# Designing a minibinder against phosphatidylglycerol/phosphatidylinositol transfer protein

The starting design was a helical minibinder of 93 residues, modelled with three of its helices against the target, phosphatidylglycerol/phosphatidylinositol transfer protein.

Target sequence: MRFSTTVAYLATCLAAPATALAIWGESASALDASLKVPGENPIEFCNADRDDDLIQITKVDLAPNPPKPGKTLLITASGDVKKTVTQGAYVKVTVKYGLIQLLTTTADLCEQLGNVDLSCPLETGKMTITKSVDLPSAIPPGTYNVLADVYSADDEKITCLKATVNFPRPSLGSFENTEEL

Starting design: SRRERERHFRYTLRYIRRMRREYPGFADNFSKFERFLREVKRMRDRGPLSRREQEYVIRTLSRLLHEVKDDPEILMHAIIIAPRIVIYMQMPN

Predicted complex (target, then binder):
């Protein structure tokens, strides 16, 4: 697959600090709840001040949630494009394993849109995307943190998302018991 | 345990070698991962890694990941390999 979207979409989707603190009760969790991306997901927005974001994300659903190694992950995301996104838009991606920063890179957003049958210019209006990703069973257990900070060609904020995904150890022991690859 | 650590090493090595066979255009990249896994094994055979040694391992893995950052399919496999090497260096005796 020349246009594998698997890692890029895993890397761009998912946070969960809300799960640690969302159980406080009504008053203390209001600000943390404002960062939660609506839907069945462990994703948060990076900040509360999002009125000028060029894409307003309205819902993200993951099936299964949380994602599971060795299972197909269905991602459905909806948003409202407030200003046309043109060629030159980019994503700054950070991937951490535990506390270890494994990768910090910049990706071409318009190139990545081809993976969901979209292209630049991305015109204004509401849209929904759906993508299936086959998660390898070989994914090591542990906590993965992903930050995706997205900008237009003119350096205007499109959106910013962060995610924390934990892959627990298999119930039948370690991943060393996985079948031959 | 030592037995578990050696099984983890062998599994990781087999995974790297499979990727090298399946992606001959990236054979050099996967060979770098294999050579580095073997380097980390030599470090572990001398004892637990110091903080400085662990930082070296992490920096090297980040560099190897950067070399494939523009190919999402290869990057997916590299993001499987790199955490496995991190786990290997941290496993108890």
């Amino acid at each position: 697959m020349r246009f594998s979207t698997t890692v890029a979409y895993l890397a761009t989707c998912l946070a969960a600090p809300a799960t640690a603190l969302a159980i406080w009760g009504e008053s203390a969790s209001a600000l943390d709840a404002s960062l939660k991306v609506p839907g069945e997901n462990p994703i948060e927005f990076c900040n509360a001040d999002r009125d000028d974001d060029l894409i307003q994300i309205t819902k993200v659903d993951l099936a299964p949630n949380p994602p599971k190694p060795g299972k197909t992950l269905l991602i459905t995301a909806s948003g409202d494009v407030k200003k046309t996104v043109t060629q030159g838009a980019y994503v700054k991606v950070t991937v951490k394993y535990g506390l270890i920063q494994l990768l910090t890179t910049t990706a071409d957003l318009c190139e990545q849109l081809g993976n969901v049958d979209l292209s630049c210019p991305l015109e204004t209006g509401k849209m929904t995307i759906t993508k299936s990703v086959d998660l390898p069973s070989a994914i090591p257990p542990g906590t993965y943190n992903v930050l995706a900070d997205v900008y237009s060609a003119d350096d205007e904020k499109i959106t910013c998302l962060k995610a924390t995904v934990n892959f627990p150890r298999p119930s039948l022991g370690s991943f060393e018991n996985t079948e031959e690859l | 345990s030592r037995r578990e650590r050696e099984r983890h090493f062998r599994y990781t090595l087999r995974y790297i070698r499979r990727m090298r066979r399946e992606y001959p255009g990236f054979a050099d990249n996967f060979s770098k991962f294999e050579r580095f896994l073997r380097e980390v094994k030599r470090m572990r055979d001398r004892g637990p890694l110091s903080r400085r040694e662990q930082e070296y391992v992490i920096r090297t893995l980040s560099r190897l990941l950067h070399e494939v950052k523009d190919d999402p399919e290869i990057l997916m496999h590299a993001i499987i390999i790199a955490p496995r090497i991190v786990i290997y260096m941290q496993m108890p005796n």

The binder's third helix ran along a target strand, with Ser62 hydrogen bonding to the backbone of that strand's Gln101 and Leu102. Its fourth helix covered the target's Tyr97 and the loop from Pro136 to Pro140, while its first helix reached the target's C-terminal tail.

All structures and binding effects described here came from computational prediction, not from experiments. Each candidate was built from the current lead, initially the starting design, and compared with it.

## E4I, Y11E, L75E and R84A

In the binder, Glu4 had no lasting contact and Tyr11 grazed the target's Ala138 and tail. Leu75 rested on the target's Val7 and Leu103, and Arg84 on its Pro140.

The four substitutions were predicted to be harmful and were dropped. The binder moved, and although Ile4 reached the target's Leu172, Glu11 found no partner and Glu75 and Ala84 made only faint contacts. Placing a carboxylate beside the target's leucines may have been costly.

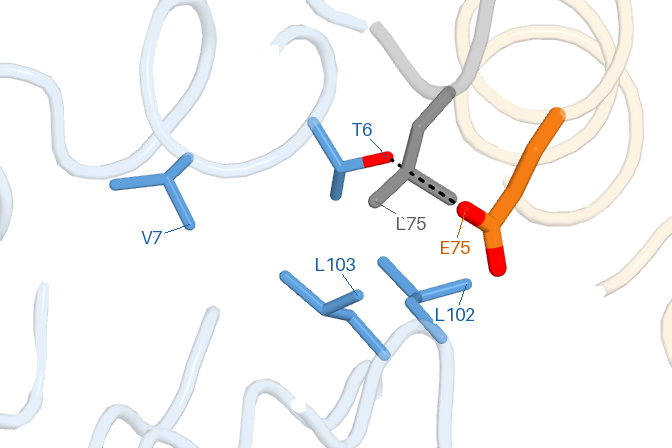
L75E beside the target's Thr6, Val7, Leu102 and Leu103, with the old side chain gray, the new one orange and target residues blue. Here and below, any dashes link polar atoms that lie close in one sampled model; the text goes by what most predictions agree on, which may be fewer bonds.

## Y15R, L65K, E73F and I79V

The binder's Tyr15 lay against the target's Ala138 and Leu181, Leu65 against Leu102, and Glu73 against Ser4. Binder Ile79 brushed the target's Val7 and Leu103.

The modelled interface deteriorated sharply, and the lead was kept. No reliable placement emerged, so new contacts could not be read. Charges at the nonpolar contacts of positions 15 and 65 were plausible culprits.

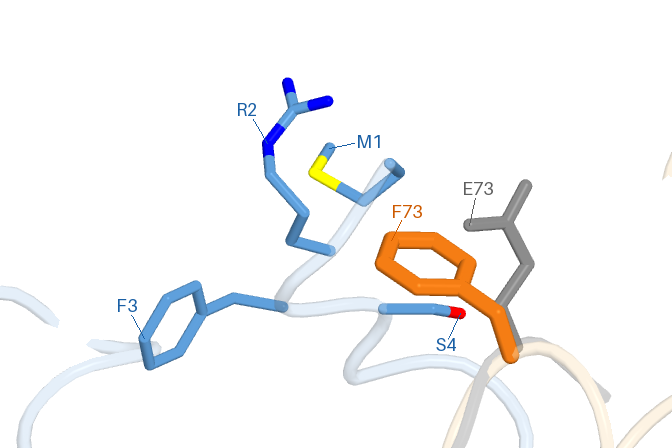
E73F, laid onto the earlier design's pose, near target residues Met1 to Ser4.

## R14H, L65A, M76L and A82V

Binder Arg14 had no regular partner. Leu65 contacted the target's Leu102, which Ala82 only skimmed, and Met76 touched the target's Thr6, Val7 and Pro136.

This candidate was computed to be highly unfavorable and was discarded. Its binding position was uncertain, leaving the cause open, though alanine would have offered Leu102 much less surface than leucine.

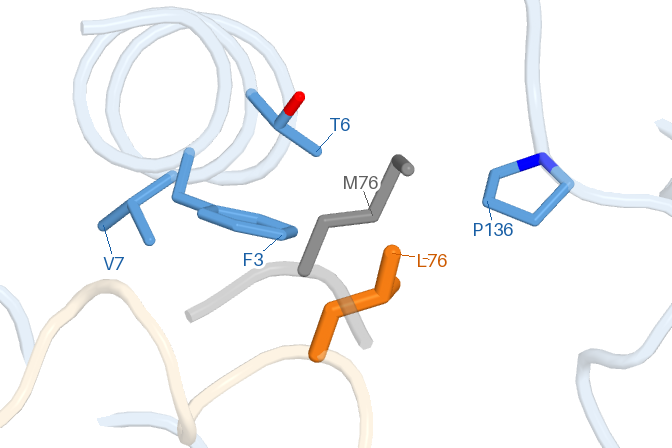
M76L with the target's Phe3, Thr6, Val7 and Pro136.

## I80V

Ile80, on the binder's fourth helix, sat against the target's Pro136 and Ala138.

Shortening it was predicted to be helpful, and this candidate became the current lead. Val80 kept both contacts and added the target's Ile139. Binder Pro83 now reached Tyr144, and binder Arg84 hydrogen bonded to the backbone of Ala138. Losing a methyl group probably let the helix settle more snugly against the loop while staying nonpolar.

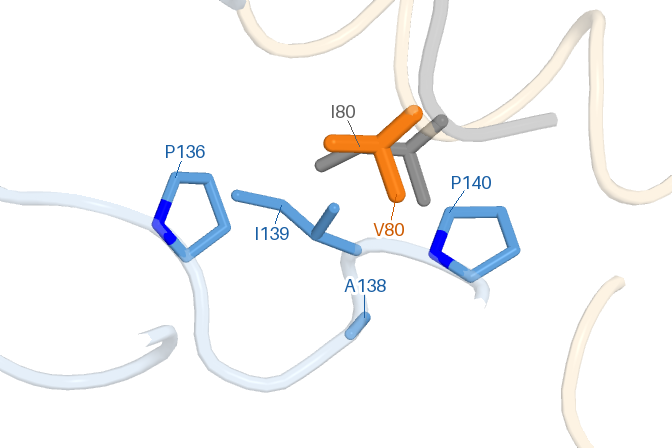
I80V against the target's Pro136, Ala138, Ile139 and Pro140.

## L75Q and P83E

The binder's Leu75 touched the target's Leu103, and its Pro83 nestled among the target's Tyr97, Leu102 and Tyr144.

The pair was expected to reduce affinity severely and was not kept. The binder could not be placed with confidence. Both substitutions put polar groups against hydrophobic surfaces, which would likely shed water without gaining compensating hydrogen bonds.

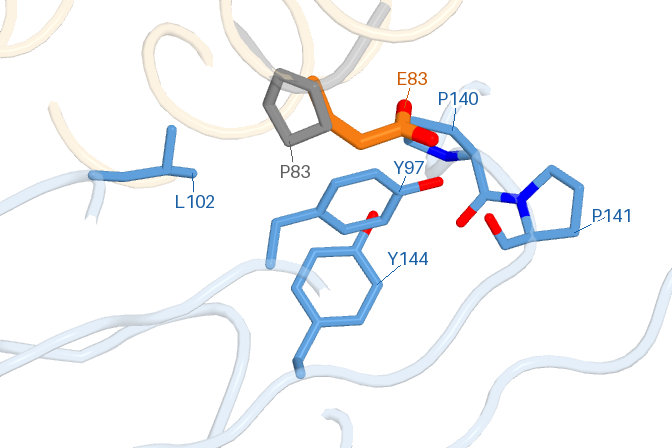
P83E, laid onto the earlier design's pose, among the target's Tyr97, Leu102, Pro140 and Tyr144.

## I58V and P83V

Binder Ile58 leaned on the target's Ile100, while Pro83 again faced Tyr97, Leu102 and Tyr144.

The modelled interface improved greatly, and both valines passed into the current lead. Val58 retained Ile100, and Val83 met the target's Tyr97, Pro140 and Tyr144. As the binder repositioned, its His77 took up contact with the target's Pro136 and its Val80 let go. Valine may have fitted the aromatic patch better while restoring the helical backbone NH that proline lacks, but neither substitution was tested alone.

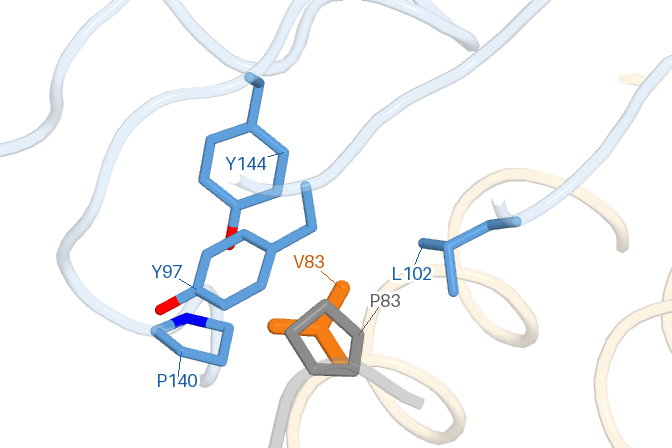
P83V with the target's Tyr97, Leu102, Pro140 and Tyr144.

## E4Q, F26Y, P72V and I74H

Binder Glu4 and Pro72 lightly touched the target's Glu179 and Gln112, respectively. Binder Phe26 and Ile74 had no persistent contacts.

The set was predicted to be harmless but no better, so the lead stood. Val72 met the target's Thr5, Thr6 and Val7, while the other new side chains stayed unengaged. Gains may have been offset by losses, including that between binder Leu65 and target Leu103.

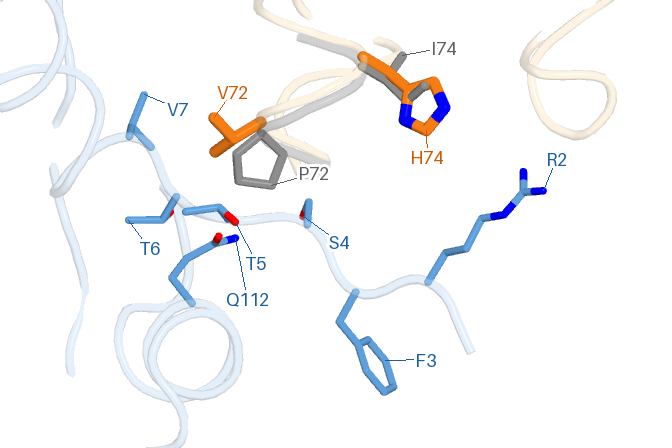
P72V and I74H near the target's Arg2 to Val7 and Gln112.

## R7K, Y15R, L65A and K69R

Binder Arg7 formed a salt bridge with the target's Glu179, Tyr15 touched Ala138, and Leu65 covered Leu102 and Leu103. Binder Lys69 lay along the target's Thr105 and hydrogen bonded to the Thr106 backbone.

This combination was computed to be unfavorable and was set aside. In a shifted arrangement, Arg15 and Arg69 preserved their predecessors' contacts, but Lys7 lost the salt bridge and Ala65 scarcely reached Leu103. Either loss could have contributed.

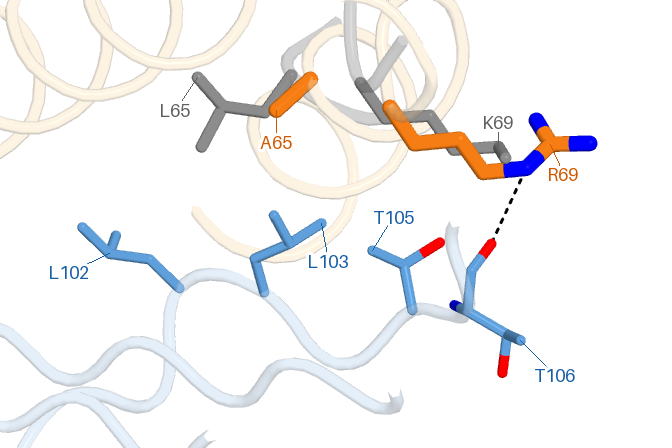
K69R and L65A along the target's Leu102, Leu103, Thr105 and Thr106.

## E22R

Glu22, on the binder's first helix, had no consistent target contact.

Reversing its charge was expected to leave affinity essentially unchanged, and the lead remained. Arg22 found no partner either, presumably being too distant for its charge to matter.

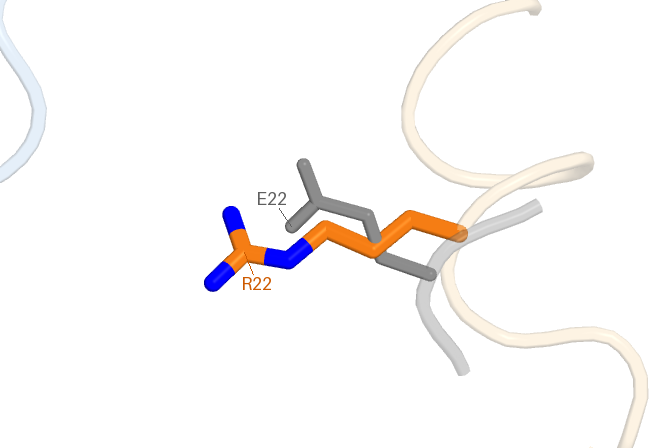
E22R, with no target residue close enough to be drawn.

## L65R and V86M

Binder Leu65 spanned the target's Leu102 and Leu103, and Val86 brushed Ile100 and Leu102.

These substitutions were predicted to be very harmful and were abandoned. Arg65 touched Leu102 and hydrogen bonded to its backbone, and Met86 rested on Ile100. However, the binder moved: its Val58 left Ile100, its Ser62 lost the bond to Leu102, and its Val83 left Tyr144. The longer side chains may have gained their contacts by displacing the surrounding interface.

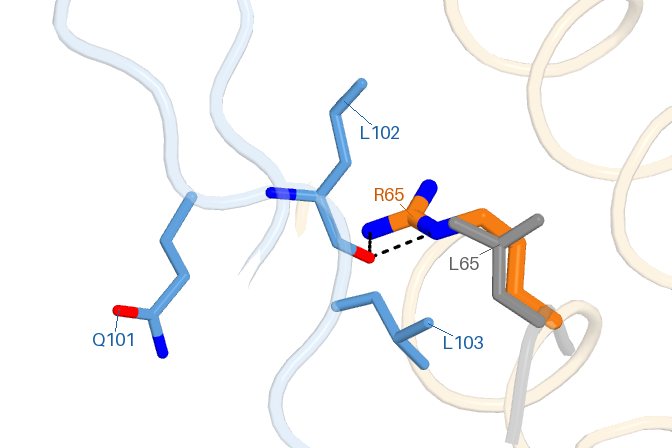
L65R beside the target's Gln101, Leu102 and Leu103.

## F26W and D71V

Neither Phe26 nor Asp71, both in binder loops, regularly touched the target.

The pair was computed to be neutral and was not adopted. Trp26 reached the target's Met1, while Val71 remained free. Contact with a probably mobile chain end seemed to be worth little.

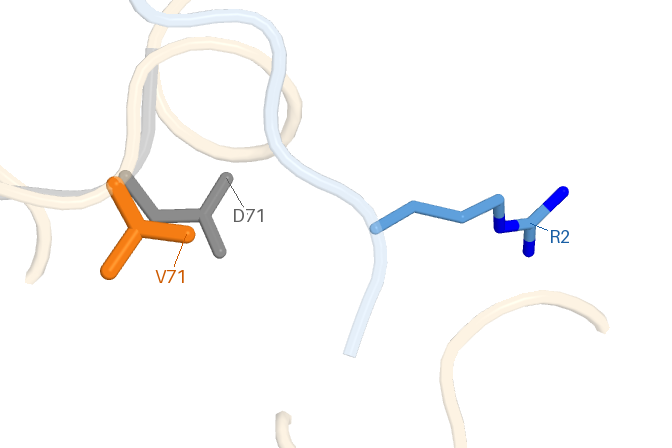
D71V near the target's Arg2.

## R18L, E22R, H66N and R84M

Binder Arg18 and Glu22 lacked stable contacts. His66 touched the target's Leu103 and hydrogen bonded to Thr105, and Arg84 lay on the target's Pro140.

Together these were expected to enhance affinity, and all four entered the current lead. Asn66 kept the bond to Thr105, and binder Lys69 gained one to the same threonine. Leu18 grazed the target's Leu181, Met84 grazed Ala138 and Pro140, and Arg22 stayed free. The compact asparagine may have favored hydrogen bonding around Thr105, but the credit could not be divided, beyond E22R having been neutral alone.

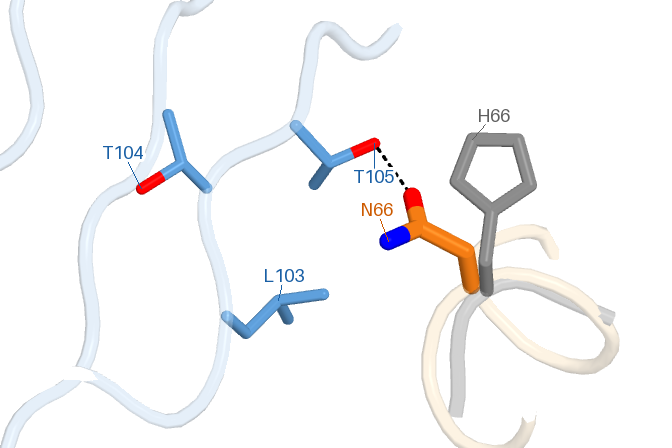
H66N beside the target's Leu103, Thr104 and Thr105.

## Y11S, L18Y, S62R and V80K

Binder Tyr11 and, more faintly, Leu18 touched the target's Leu181. Ser62 hydrogen bonded to the target's Leu102 backbone, and Val80 fitted against its Ala138 and Ile139.

The modelled interface deteriorated markedly, so the lead was retained. Tyr18 reached the tail, which Ser11 hardly touched, while Arg62 and Lys80 bonded to the target backbone at Gln101 and Ala138, respectively. Yet binder Tyr15 lost Ala138 and Leu181, and binder Leu65 lost Leu103. Long charged side chains may have disrupted close packing.

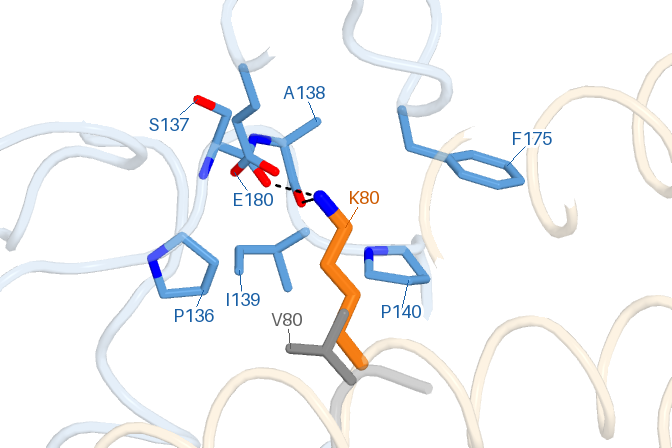
V80K beside the target's Pro136 to Pro140, Phe175 and Glu180.

## S62D and P72A

Binder Ser62 bonded to the target's Leu102 backbone, and Pro72 contacted the target's Thr5, Thr6 and Leu10.

The substitutions were predicted to be harmless, without displacing the lead. Ala72 kept only Thr6. Asp62 and binder Asn66 bonded to the target's Thr104 backbone, while binder Lys69 lost Thr105. One set of strand contacts had apparently replaced another of similar value.

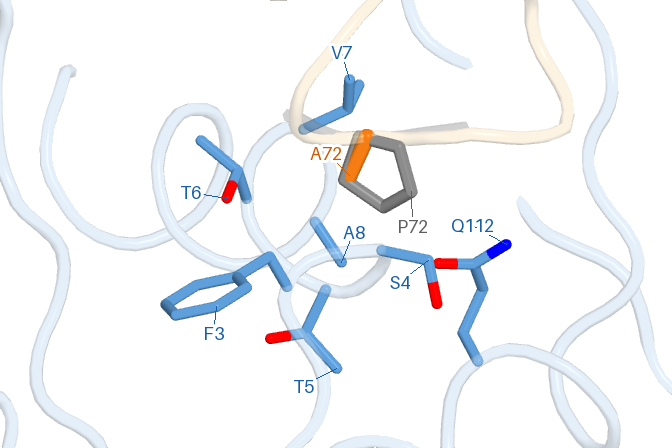
P72A near the target's Phe3 to Ala8 and Gln112.

## Y11F and E73I

Binder Tyr11 rested on the target's Leu181, and Glu73 had no lasting partner.

No clear change in affinity was predicted, and the lead stayed. Phe11 touched the target's Ala138, Phe175, Glu176 and Leu181, and Ile73 reached its Phe3. These additions mostly involved the chain ends, which again seemed to offer little.

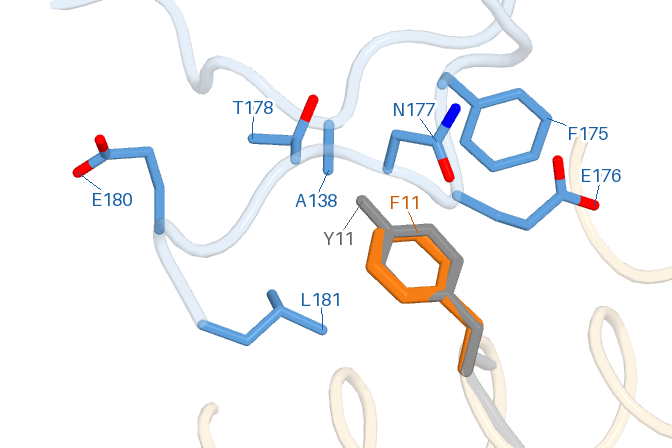
Y11F with the target's Ala138 and tail residues including Phe175, Glu176 and Leu181.

## S62A, E73V, V80D and V83A

Binder Ser62 held the target's Leu102 backbone, and Glu73 was unengaged. Val80 touched the target's Ala138 and Ile139, and Val83 its Tyr97, Pro140 and Tyr144.

This candidate was computed to be strongly unfavorable and was rejected. No dependable binding arrangement was found. Removing a hydroxyl, charging position 80 and shrinking position 83 could each have undermined the interface.

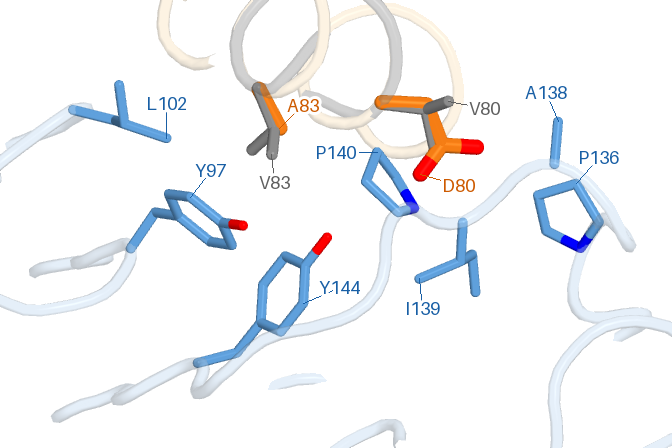
V80D and V83A, laid onto the earlier design's pose, near the target's Tyr97, Ala138, Ile139, Pro140 and Tyr144.

## K69S and L75Y

Binder Lys69 lay along the target's Thr105, hydrogen bonding to it and to the Thr106 backbone. Binder Leu75 touched the target's Leu103.

The pair was expected to reduce affinity and was dropped. Ser69 only skimmed Thr105, and although Tyr75 kept Leu103, binder Leu65 lost Leu102. Serine may have been too short, or tyrosine too bulky.

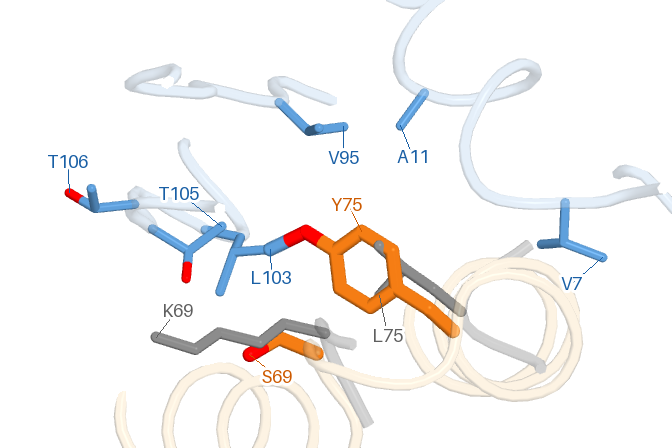
L75Y and K69S with the target's Val7, Leu103, Thr105 and Thr106.

## K69Y

Here binder Lys69, with its contacts to the target's Thr105 and Thr106, was replaced alone.

The substitution was predicted to be harmless but brought no gain, and the lead was unchanged. Tyr69 lay against the target's Thr105 and Ala107 without the lysine's hydrogen bonds. Covering this surface therefore appeared able to stand in for bonding to it.

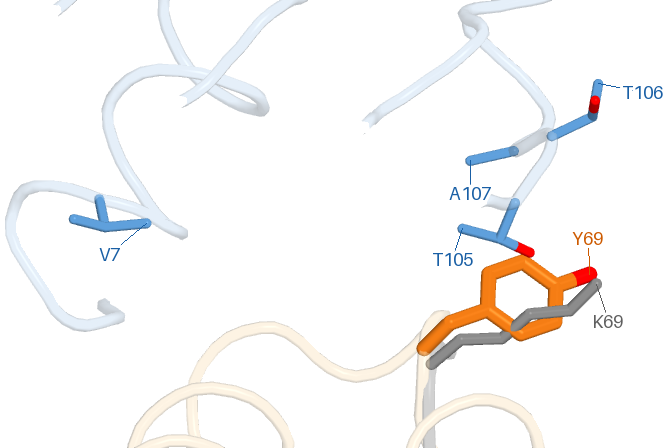
K69Y with the target's Val7, Thr105, Thr106 and Ala107.

## The final design and what the target favors

The best design carried R18L, E22R, I58V, H66N, I80V, P83V and R84M. It was predicted to bind far better than the start, with a confidently modelled interface.

Final design: SRRERERHFRYTLRYIRLMRRRYPGFADNFSKFERFLREVKRMRDRGPLSRREQEYVVRTLSRLLNEVKDDPEILMHAIVIAVMIVIYMQMPN

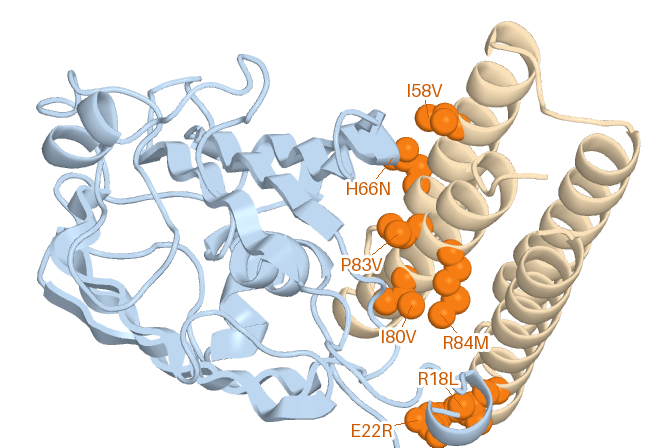
The final complex, with the target pale blue, the binder pale orange and side chains that differ from the start as orange spheres.

The predictions favored compact nonpolar side chains against the target's Tyr97, Tyr144 and Pro136 to Pro140 loop. Valine suited binder positions 80 and 83, supported by Met76, His77 and Ile87. Only position 80 had its benefit isolated.

Along the target strand, they favored binder Val58 against Ile100, Leu65 against Leu102 and Leu103, and Leu75 against Leu103. Every candidate replacing either binder leucine fared worse, though always with other substitutions present. Small hydrogen-bonding side chains suited binder positions 62 and 66, and either lysine or tyrosine served at 69. On the first helix, aromatic residues at 11 and 15 covered the target's Leu181.

The predictions argued against charged or strongly polar side chains at binder positions 65, 75, 80 and 83, and against trimming 65 or 83 to alanine. Extra contacts with the target's chain ends brought no clear computed benefit, and new hydrogen bonds did not rescue candidates that lost their nonpolar fit.